# Mutating a minibinder against a cupin domain-containing protein

The target was a bacterial cupin domain-containing protein.

Target sequence: MAGYYVDIEKRTRENKNFREVLFTGQLIQLVVMSLKPGEEIGLETYVDTDQYISVEDGNGKAIVDEIVYELKPGSALVIPAGTEYNIINTSTTEALKLSTVYIPPDYAEGTIDRTKSEGIGYGRGPDN

Starting binder sequence: SEREIREFIAEKREILRRAMAGEPTEEQLEELREAKAELNDLIAAGLKAGGPEFLKTEPDALSAFREVKRFLLSQ

Predicted structure:
Amino acid sequence: MAGYYVDIEKRTRENKNFREVLFTGQLIQLVVMSLKPGEEIGLETYVDTDQYISVEDGNGKAIVDEIVYELKPGSALVIPAGTEYNIINTSTTEALKLSTVYIPPDYAEGTIDRTKSEGIGYGRGPDN
Amino acid sequence: SEREIREFIAEKREILRRAMAGEPTEEQLEELREAKAELNDLIAAGLKAGGPEFLKTEPDALSAFREVKRFLLSQ
């Protein structure tokens, strides 16, 4: 079986959905996110999933266990399972474009949350 | 209290047990999505208050979360 190929920079920049699952493997899940100007993920904790988050476009900040990190294109962040965090788009005009890997998968295969409200409607944090 | 936590976990496992007994309805799947979120919140709150030791004192919380998640992902 061939793997999954995507131009992740382009796909992430072009994504307009708050969250969209691109690929679900047995051990890894690839997701793209877009935060509107001023939008934030909100404080959350994934209790059983590590995350790798890459910033492909835009600017913002991450608050990880009370430590603040500035985010810009090329920034990467690893959030261990059980660690409380938030991601905030600090721009008033531009979207913040993120690619995220969950280890192991947490969202149903093929999930698309067009807006933040859709992503929260099934409970808080990473479920769906 | 430990008793309240364990009763809460048992309640969520019962929801899962009923859903697994046959073909789950959409209402049952939504109930399980809520159970997953509530177990996540319980564990997150426990870690915030007691640190990693919470997972050692209440190991059934994480295992219940994993069981519910595994079932939901299989649907």
């Amino acid at each position: 079986m061939a793997g999954y190929y995507v131009d992740i920079e382009k796909r992430t920049r072009e994504n307009k959905n708050f969250r969209e699952v691109l690929f679900t493997g047995q051990l890894i899940q690839l997701v793209v996110m877009s935060l509107k100007p001023g939008e934030e993920i909100g404080l959350e904790t994934y209790v059983d999933t590590d995350q790798y988050i890459s910033v492909e476009d835009g600017n913002g900040k991450a608050i990880v266990d009370e430590i603040v990190y500035e985010l810009k294109p090329g920034s990467a962040l690893v959030i261990p399972a059980g660690t409380e965090y938030n991601i905030i788009n600090t721009s008033t005009t531009e979207a913040l474009k993120l690619s995220t890997v969950y280890i192991p998968p947490d969202y149903a295969e093929g999930t698309i949350d067009r807006t933040k409200s859709e992503g929260i409607g099934y409970g808080r944090g990473p479920d769906n | 209290s430990e008793r309240e936590i364990r009763e809460f976990i048992a309640e969520k496992r019962e929801i899962l047990r009923r859903a697994m007994a046959g073909e789950p309805t959409e209402e049952q799947l939504e109930e399980l999505r809520e159970a997953k979120a509530e177990l996540n919140d319980l564990i997150a709150a426990g870690l915030k208050a007691g640190g990693p030791e919470f997972l050692k004192t209440e190991p059934d919380a994480l295992s219940a979360f994993r069981e519910v998640k595994r079932f939901l992902l299989s649907q």

All structures and binding effects described here were computed, and none was measured.

## Binder helices 2 and 4 opposite target Asp106 and Asp48

When p.Lys36Asp/p.Phe65Leu/p.Arg66Lys was introduced into the binder, the predicted complex was far weaker than that of the starting design, which served as the reference. Binder Lys36 had formed a salt bridge with target Asp106 and hydrogen-bonded to its backbone. On helix 4, Phe65 had rested against target Val47 and Asp48, and binder Arg66 had paired with that aspartate. The variant could not be placed reliably, leaving its new contacts unknown.

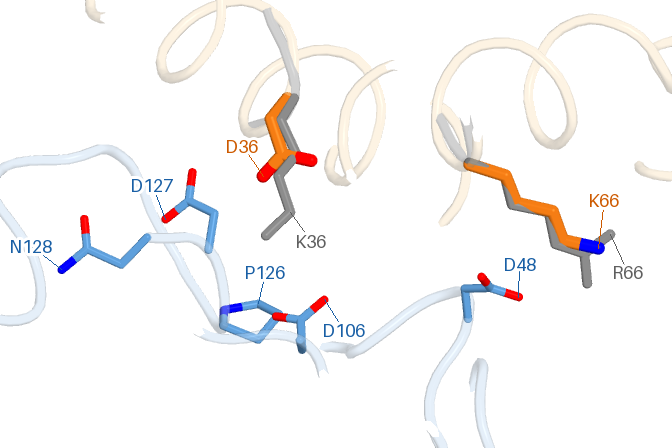
The p.Lys36Asp/p.Arg66Lys changes laid onto the reference pose, with old side chains gray, new ones orange and target residues, including Asp48 and Asp106, blue. Throughout, dashed lines are the polar contacts of just the one model drawn; some don't hold up in repeat predictions, and the text doesn't count them.

Under p.Glu30Lys/p.Lys36Thr/p.Leu47Pro/p.Leu62Ala, the modelled interface became much weaker. Besides Lys36, this trial replaced binder Glu30, Leu47 and Leu62, which had met target Tyr122, Gly82 (only faintly) and Asp48, respectively. No dependable binding arrangement emerged. Proline lacks a backbone NH and may have disturbed helix 2, although its effect was not isolated.

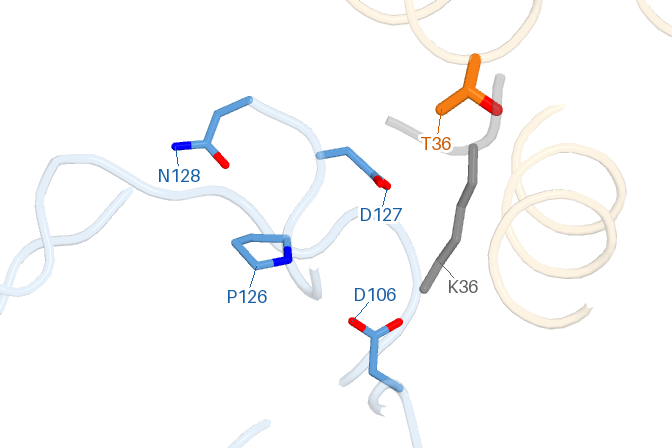
Binder p.Lys36Thr with target Asp106 and Pro126 to Asn128.

The mutations p.Lys36Glu/p.Asp41Asn/p.Ile43Met/p.Leu73Gln produced predicted binding about equivalent to that of the reference, and were not kept. The binder shifted, and its Glu36 lay near the like charge of target Asp106 but formed a salt bridge with target Arg124, formerly the partner of binder Asp41. The new Asn41 hydrogen-bonded to the backbone of target Gly125, while binder Met43 kept the contact with target Val47 and binder Gln73 stayed peripheral. Helix 4 lost some packing and the salt bridge from its Lys69 to target Asp48. Gains apparently offset losses, showing how a reversed charge can find another partner.

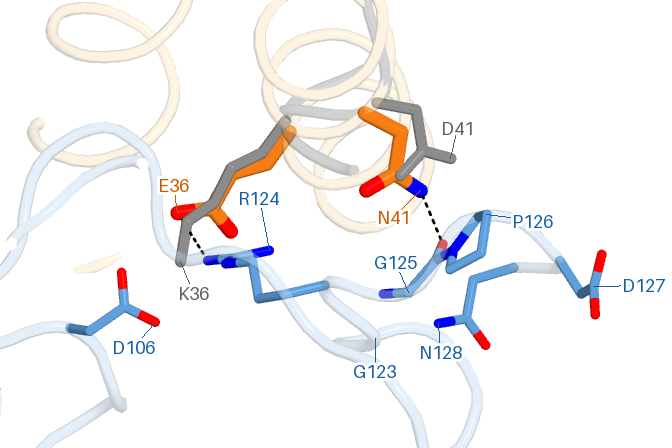
Binder p.Lys36Glu/p.Asp41Asn with target Asp106, Arg124 and Gly125.

Incorporating p.Ala37Gly/p.Ala44Leu/p.Lys48Arg/p.Leu62His was predicted to reduce affinity sharply. The binder's small Ala44 had sat against target Thr45, and its Lys48 had paired with target Glu84. Glycine tends to destabilize helices, and leucine may have been too bulky at position 44, but the variant's placement was too uncertain to support either idea.

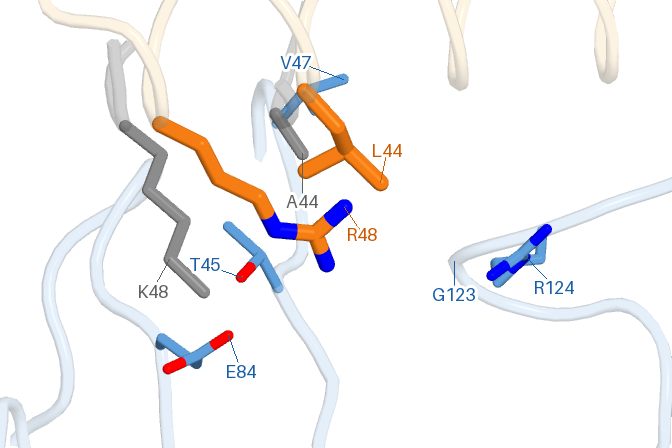
Binder p.Ala44Leu/p.Lys48Arg with target Thr45, Val47 and Glu84.

In the p.Lys36Ser/p.Ala37Glu/p.Ile43Lys/p.Arg66Ser variant, the computed interaction was greatly weakened. Binder Ile43 had offered a nonpolar surface to target Val47, a role poorly suited to a charged lysine, and serine at 66 could not reproduce the salt bridge to target Asp48. These were plausible costs, though the model yielded no trustworthy complex in which to examine them.

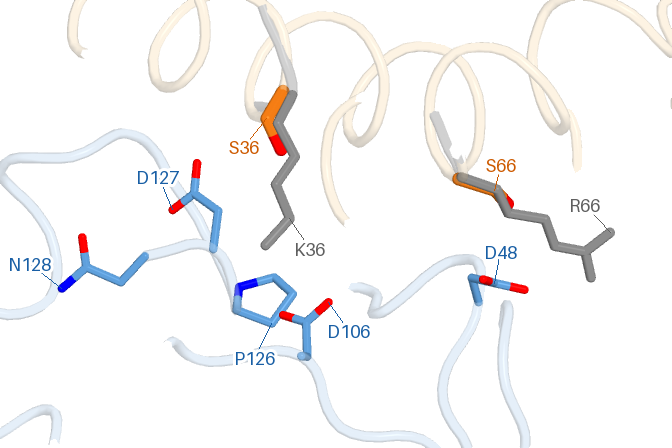
Binder p.Lys36Ser/p.Arg66Ser laid onto the reference pose, with target Asp48 and Asp106.

The p.Lys36Tyr/p.Leu62Val/p.Lys69Glu variant's affinity was estimated to be far lower than that of the reference. Binder Lys69 had linked separate target loops, pairing with Asp48, hydrogen-bonding to the Pro105 backbone and lying against Asp106. Glutamate would bring negative charge between those aspartates and could not donate the hydrogen bond. This remained an inference, as the variant's position was unresolved.

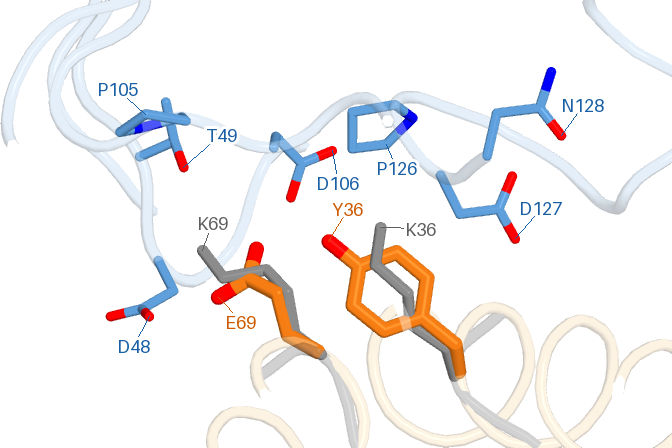
Binder p.Lys36Tyr/p.Lys69Glu laid onto the reference pose, with target Asp48, Pro105 and Asp106.

## The target loop from Thr45 to Asp48

When p.Lys36Gln/p.Asn40Val/p.Leu62His was introduced, the complex was predicted to be much weaker. Binder Asn40 had hydrogen-bonded to the backbone of target Thr45 and Val47. An amide suits exposed loop backbone because it can both donate and accept hydrogen bonds, whereas a valine side chain does neither. With no reliable structure for the variant, that loss was only one possible cause.

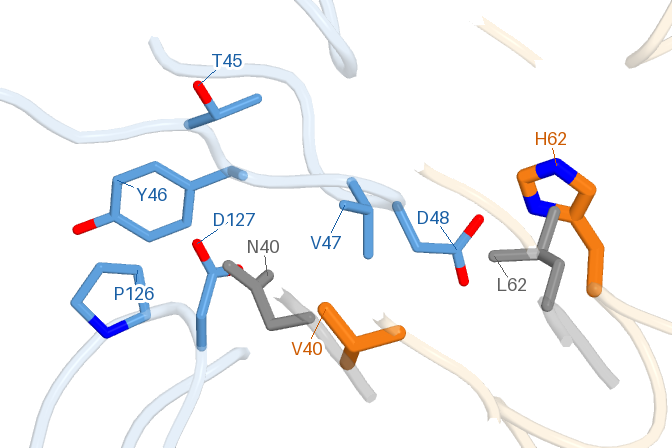
Binder p.Asn40Val/p.Leu62His with target Thr45 to Asp48.

Under p.Arg33Gln/p.Lys36Asn/p.Ala37Leu/p.Arg66Phe, the interface was expected to become far weaker. Binder Arg33 had leaned on target Tyr122, and binder Ala37 had just grazed target Arg124. The trial also removed positive charges facing target Asp106 and Asp48, which may help explain why no convincing binding mode was found.

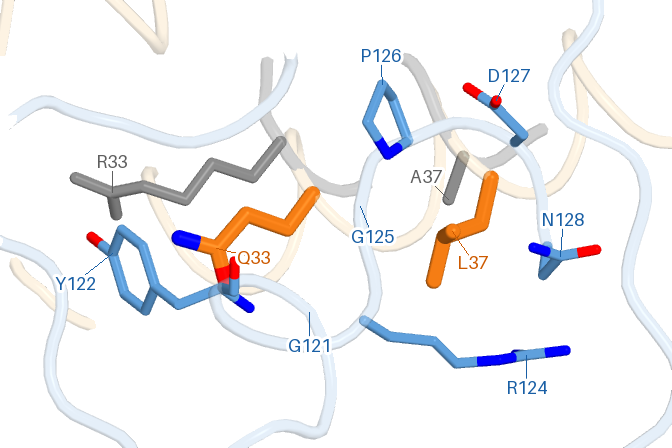
Binder p.Arg33Gln/p.Ala37Leu with target Gly121, Tyr122 and Arg124.

Compared with the reference, p.Asp41Lys/p.Phe65Met/p.Arg66His in the binder produced much looser predicted binding. Lysine put a positive charge where binder Asp41 had attracted target Arg124. Methionine removed the ring lying over target Val47 and Asp48, and histidine, usually neutral, was an unlikely substitute for arginine's salt bridge. What the new side chains actually touched could not be established.

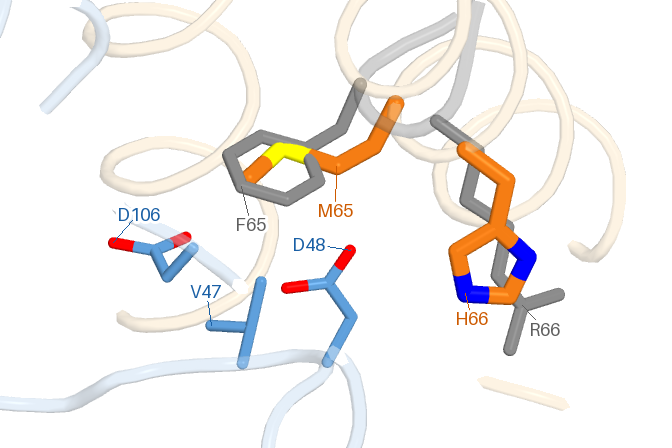
Binder p.Phe65Met/p.Arg66His with target Val47, Asp48 and Asp106.

## The target loops around Pro105 and Arg124

Incorporating p.Glu30Asn/p.Leu47Val/p.Leu73Ile reduced the computed affinity, though less drastically than the preceding trial. Binder Ile73 settled against target Pro105 and Asp106, which leucine had only brushed. However, position 30 lost its contact with target Tyr122, and position 47 no longer reached target Gly82. The added packing apparently did not make up for the other changes.

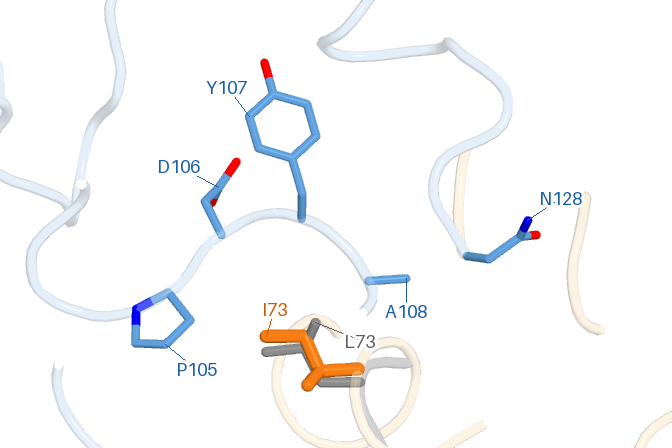
Binder p.Leu73Ile with target Pro105 to Ala108.

In the p.Lys36Met/p.Ala37Gln/p.Asp41Tyr/p.Leu62Asp variant, the predicted interaction was severely weakened. Methionine and tyrosine lacked the charges that had paired with target Asp106 and Arg124, and binder Asp62 introduced an acid where leucine had touched target Asp48. Lost attraction and added repulsion were both reasonable suspects, but the bound geometry was uncertain.

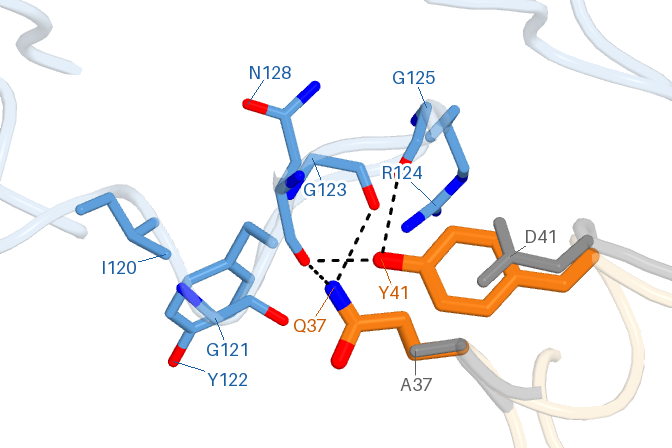
Binder p.Ala37Gln/p.Asp41Tyr with target Ile120, Tyr122 and Arg124.

## Binder Asn40 and its neighbours

The p.Asn40Thr/p.Asp41Ser/p.Arg66Leu variant's affinity was estimated to be far below that of the reference. Binder Thr40 still touched target Val47 but made none of asparagine's backbone hydrogen bonds. Binder Ser41 let go of target Arg124, and binder Leu66 met target Asp48 without a salt bridge. Elsewhere, the binder's Lys36 lost its backbone hydrogen bond, and its Leu62 left target Asp48 as its Lys69 gained packing there. The pattern suggested that simple contact could not replace polar bonding at these loops.

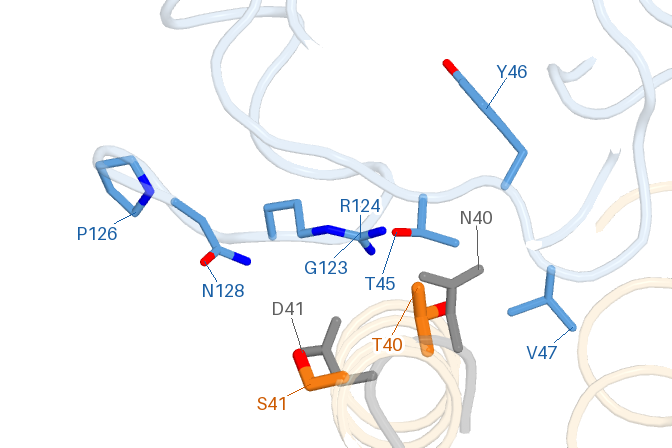
Binder p.Asn40Thr/p.Asp41Ser with target Thr45, Val47 and Arg124.

When p.Glu30Lys/p.Asn40Gln/p.Lys69Ser was introduced, the modelled complex was far weaker. Glutamine kept the amide at position 40, but its extra methylene may have spoiled the fit to the target backbone. Serine at 69 was uncharged and probably too short to span target Asp48 and Pro105. Neither explanation could be checked, because the binder had no well-defined placement.

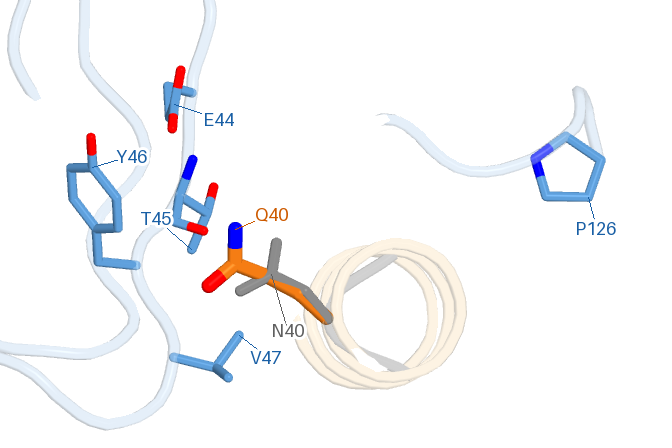
Binder p.Asn40Gln with target Thr45, Tyr46 and Val47.

Under p.Arg18Lys/p.Ala37Val/p.Ile43Val, the predicted interface became stronger, and this variant became the reference. Where binder Ala37 had scarcely reached target Arg124, valine now nestled against target Ile120 and Tyr122. Binder Val43 kept the contact with target Val47, while position 18 on helix 1 stayed out of the interface. The binder shifted, bringing its Asn40 and Phe65 against target Tyr122 too. Fuller packing around that ring probably helped, although no single mutation could be credited.

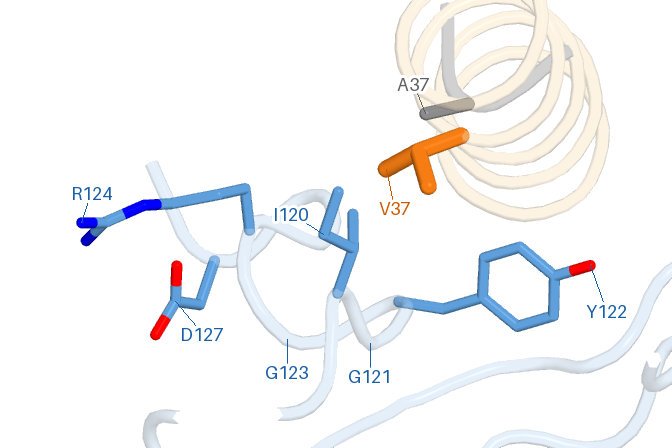
Binder p.Ala37Val with target Ile120, Tyr122 and Arg124.

Compared with this new reference, p.Val37Ala/p.Val43Ile/p.Phe65Val produced much looser computed binding and was discarded. The restored binder Ala37 touched target Gly123 instead of Ile120 and Tyr122. Binder Val65 reached target Val47 but lost target Asp48 and Tyr122. Binder Ile43 stayed on target Val47, now joined by binder Leu62. The result again pointed to packing around the tyrosine, without separating the reversions from the loss of phenylalanine.

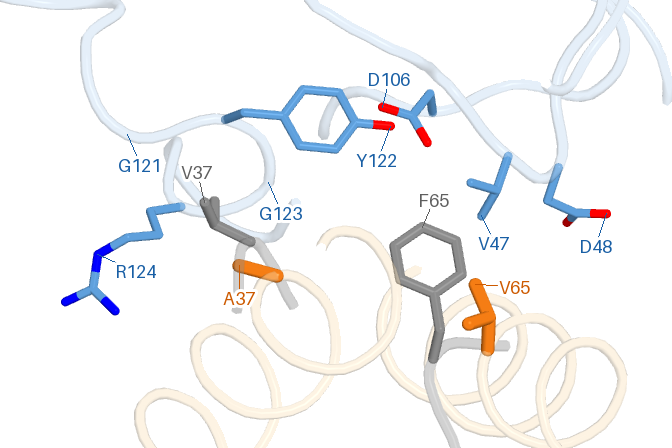
Binder p.Val37Ala/p.Phe65Val with target Val47, Asp48, Tyr122 and Gly123.

## The binder's outer surface and the contact face of helix 2

Incorporating p.Leu32Ala/p.Pro52Arg/p.Lys56Arg/p.Ser63Glu was predicted to boost affinity, and all four mutations were carried into the reference. None of these positions made steady contact with the target before or after. Elsewhere, binder Arg33 took over from binder Val37 against target Ile120, and binder Asp41 regained its salt bridge with target Arg124. Binder Lys69 lost a hydrogen bond to target Thr49 and a salt bridge to target Asp106. These exchanges did not clearly explain the gain, which may have arisen indirectly through helix stability or positioning.

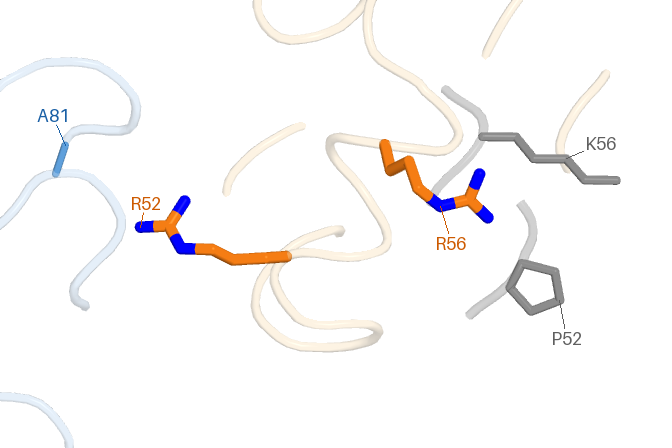
Binder p.Pro52Arg/p.Lys56Arg with target Ala81, the old binder laid onto the new pose.

In the p.Glu30Arg/p.Asn40His/p.Asp41Glu/p.Ala44Arg variant, the modelled interaction was greatly weakened, so the reference stood. Binder His40 kept the backbone hydrogen bond to target Thr45 but lost the one to target Val47, along with the contact with target Tyr122. Binder Glu41, though still acidic, no longer paired with target Arg124. Binder Arg44 remained against target Thr45, and binder Arg30 found no lasting partner. The binder's Lys69 recovered its bonds to target Thr49 and Asp106, but its Lys36 lost its bonds to that aspartate and its Arg33 left target Ile120. Side-chain length and shape thus seemed to matter along with charge.

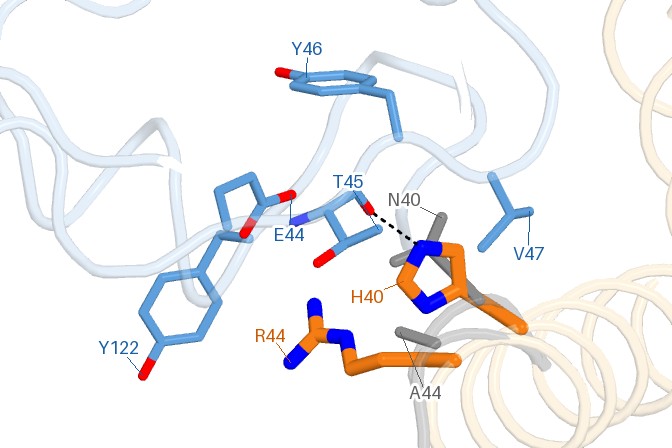
Binder p.Asn40His/p.Ala44Arg with target Thr45, Val47 and Tyr122.

## The interface as a whole

The best design carried p.Arg18Lys/p.Leu32Ala/p.Ala37Val/p.Ile43Val/p.Pro52Arg/p.Lys56Arg/p.Ser63Glu. It was predicted to bind far better than the starting design, and its interface was modelled with confidence.

Final binder sequence: SEREIREFIAEKREILRKAMAGEPTEEQLEEAREAKVELNDLVAAGLKAGGREFLRTEPDALEAFREVKRFLLSQ

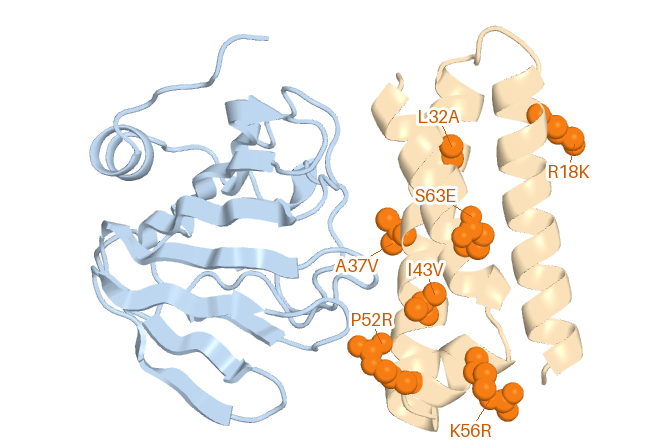
The whole final complex, with the target pale blue, the binder pale orange and side chains that differ from the start as orange spheres.

The predictions favored a binder that combined nonpolar packing with closely fitted polar bonds to the target's loops. Valines at binder positions 37 and 43 and an aromatic Phe65 covered target Tyr122 and Val47. Around them, binder Arg33, Ala44, Leu62 and Leu73 rested against target Ile120, Thr45, Asp48 and Pro105, respectively. At position 40, the preferred side chain was asparagine, whose short amide reached the backbone of both target Thr45 and Val47.

The favored charges complemented the target's: binder Lys36 faced target Asp106, binder Lys48 faced target Glu84, binder Arg66 and Lys69 faced target Asp48, and binder Asp41 faced target Arg124. Position 36 had some latitude, since glutamate was tolerated in a variant where it found another partner.

The predictions disfavored combinations that replaced binder Asn40, removed the ring at 65, changed Leu62 or took positive charge away from 66 or 69. Because mutations always came in groups, these preferences were better supported as a pattern across the interface than as rules for single residues.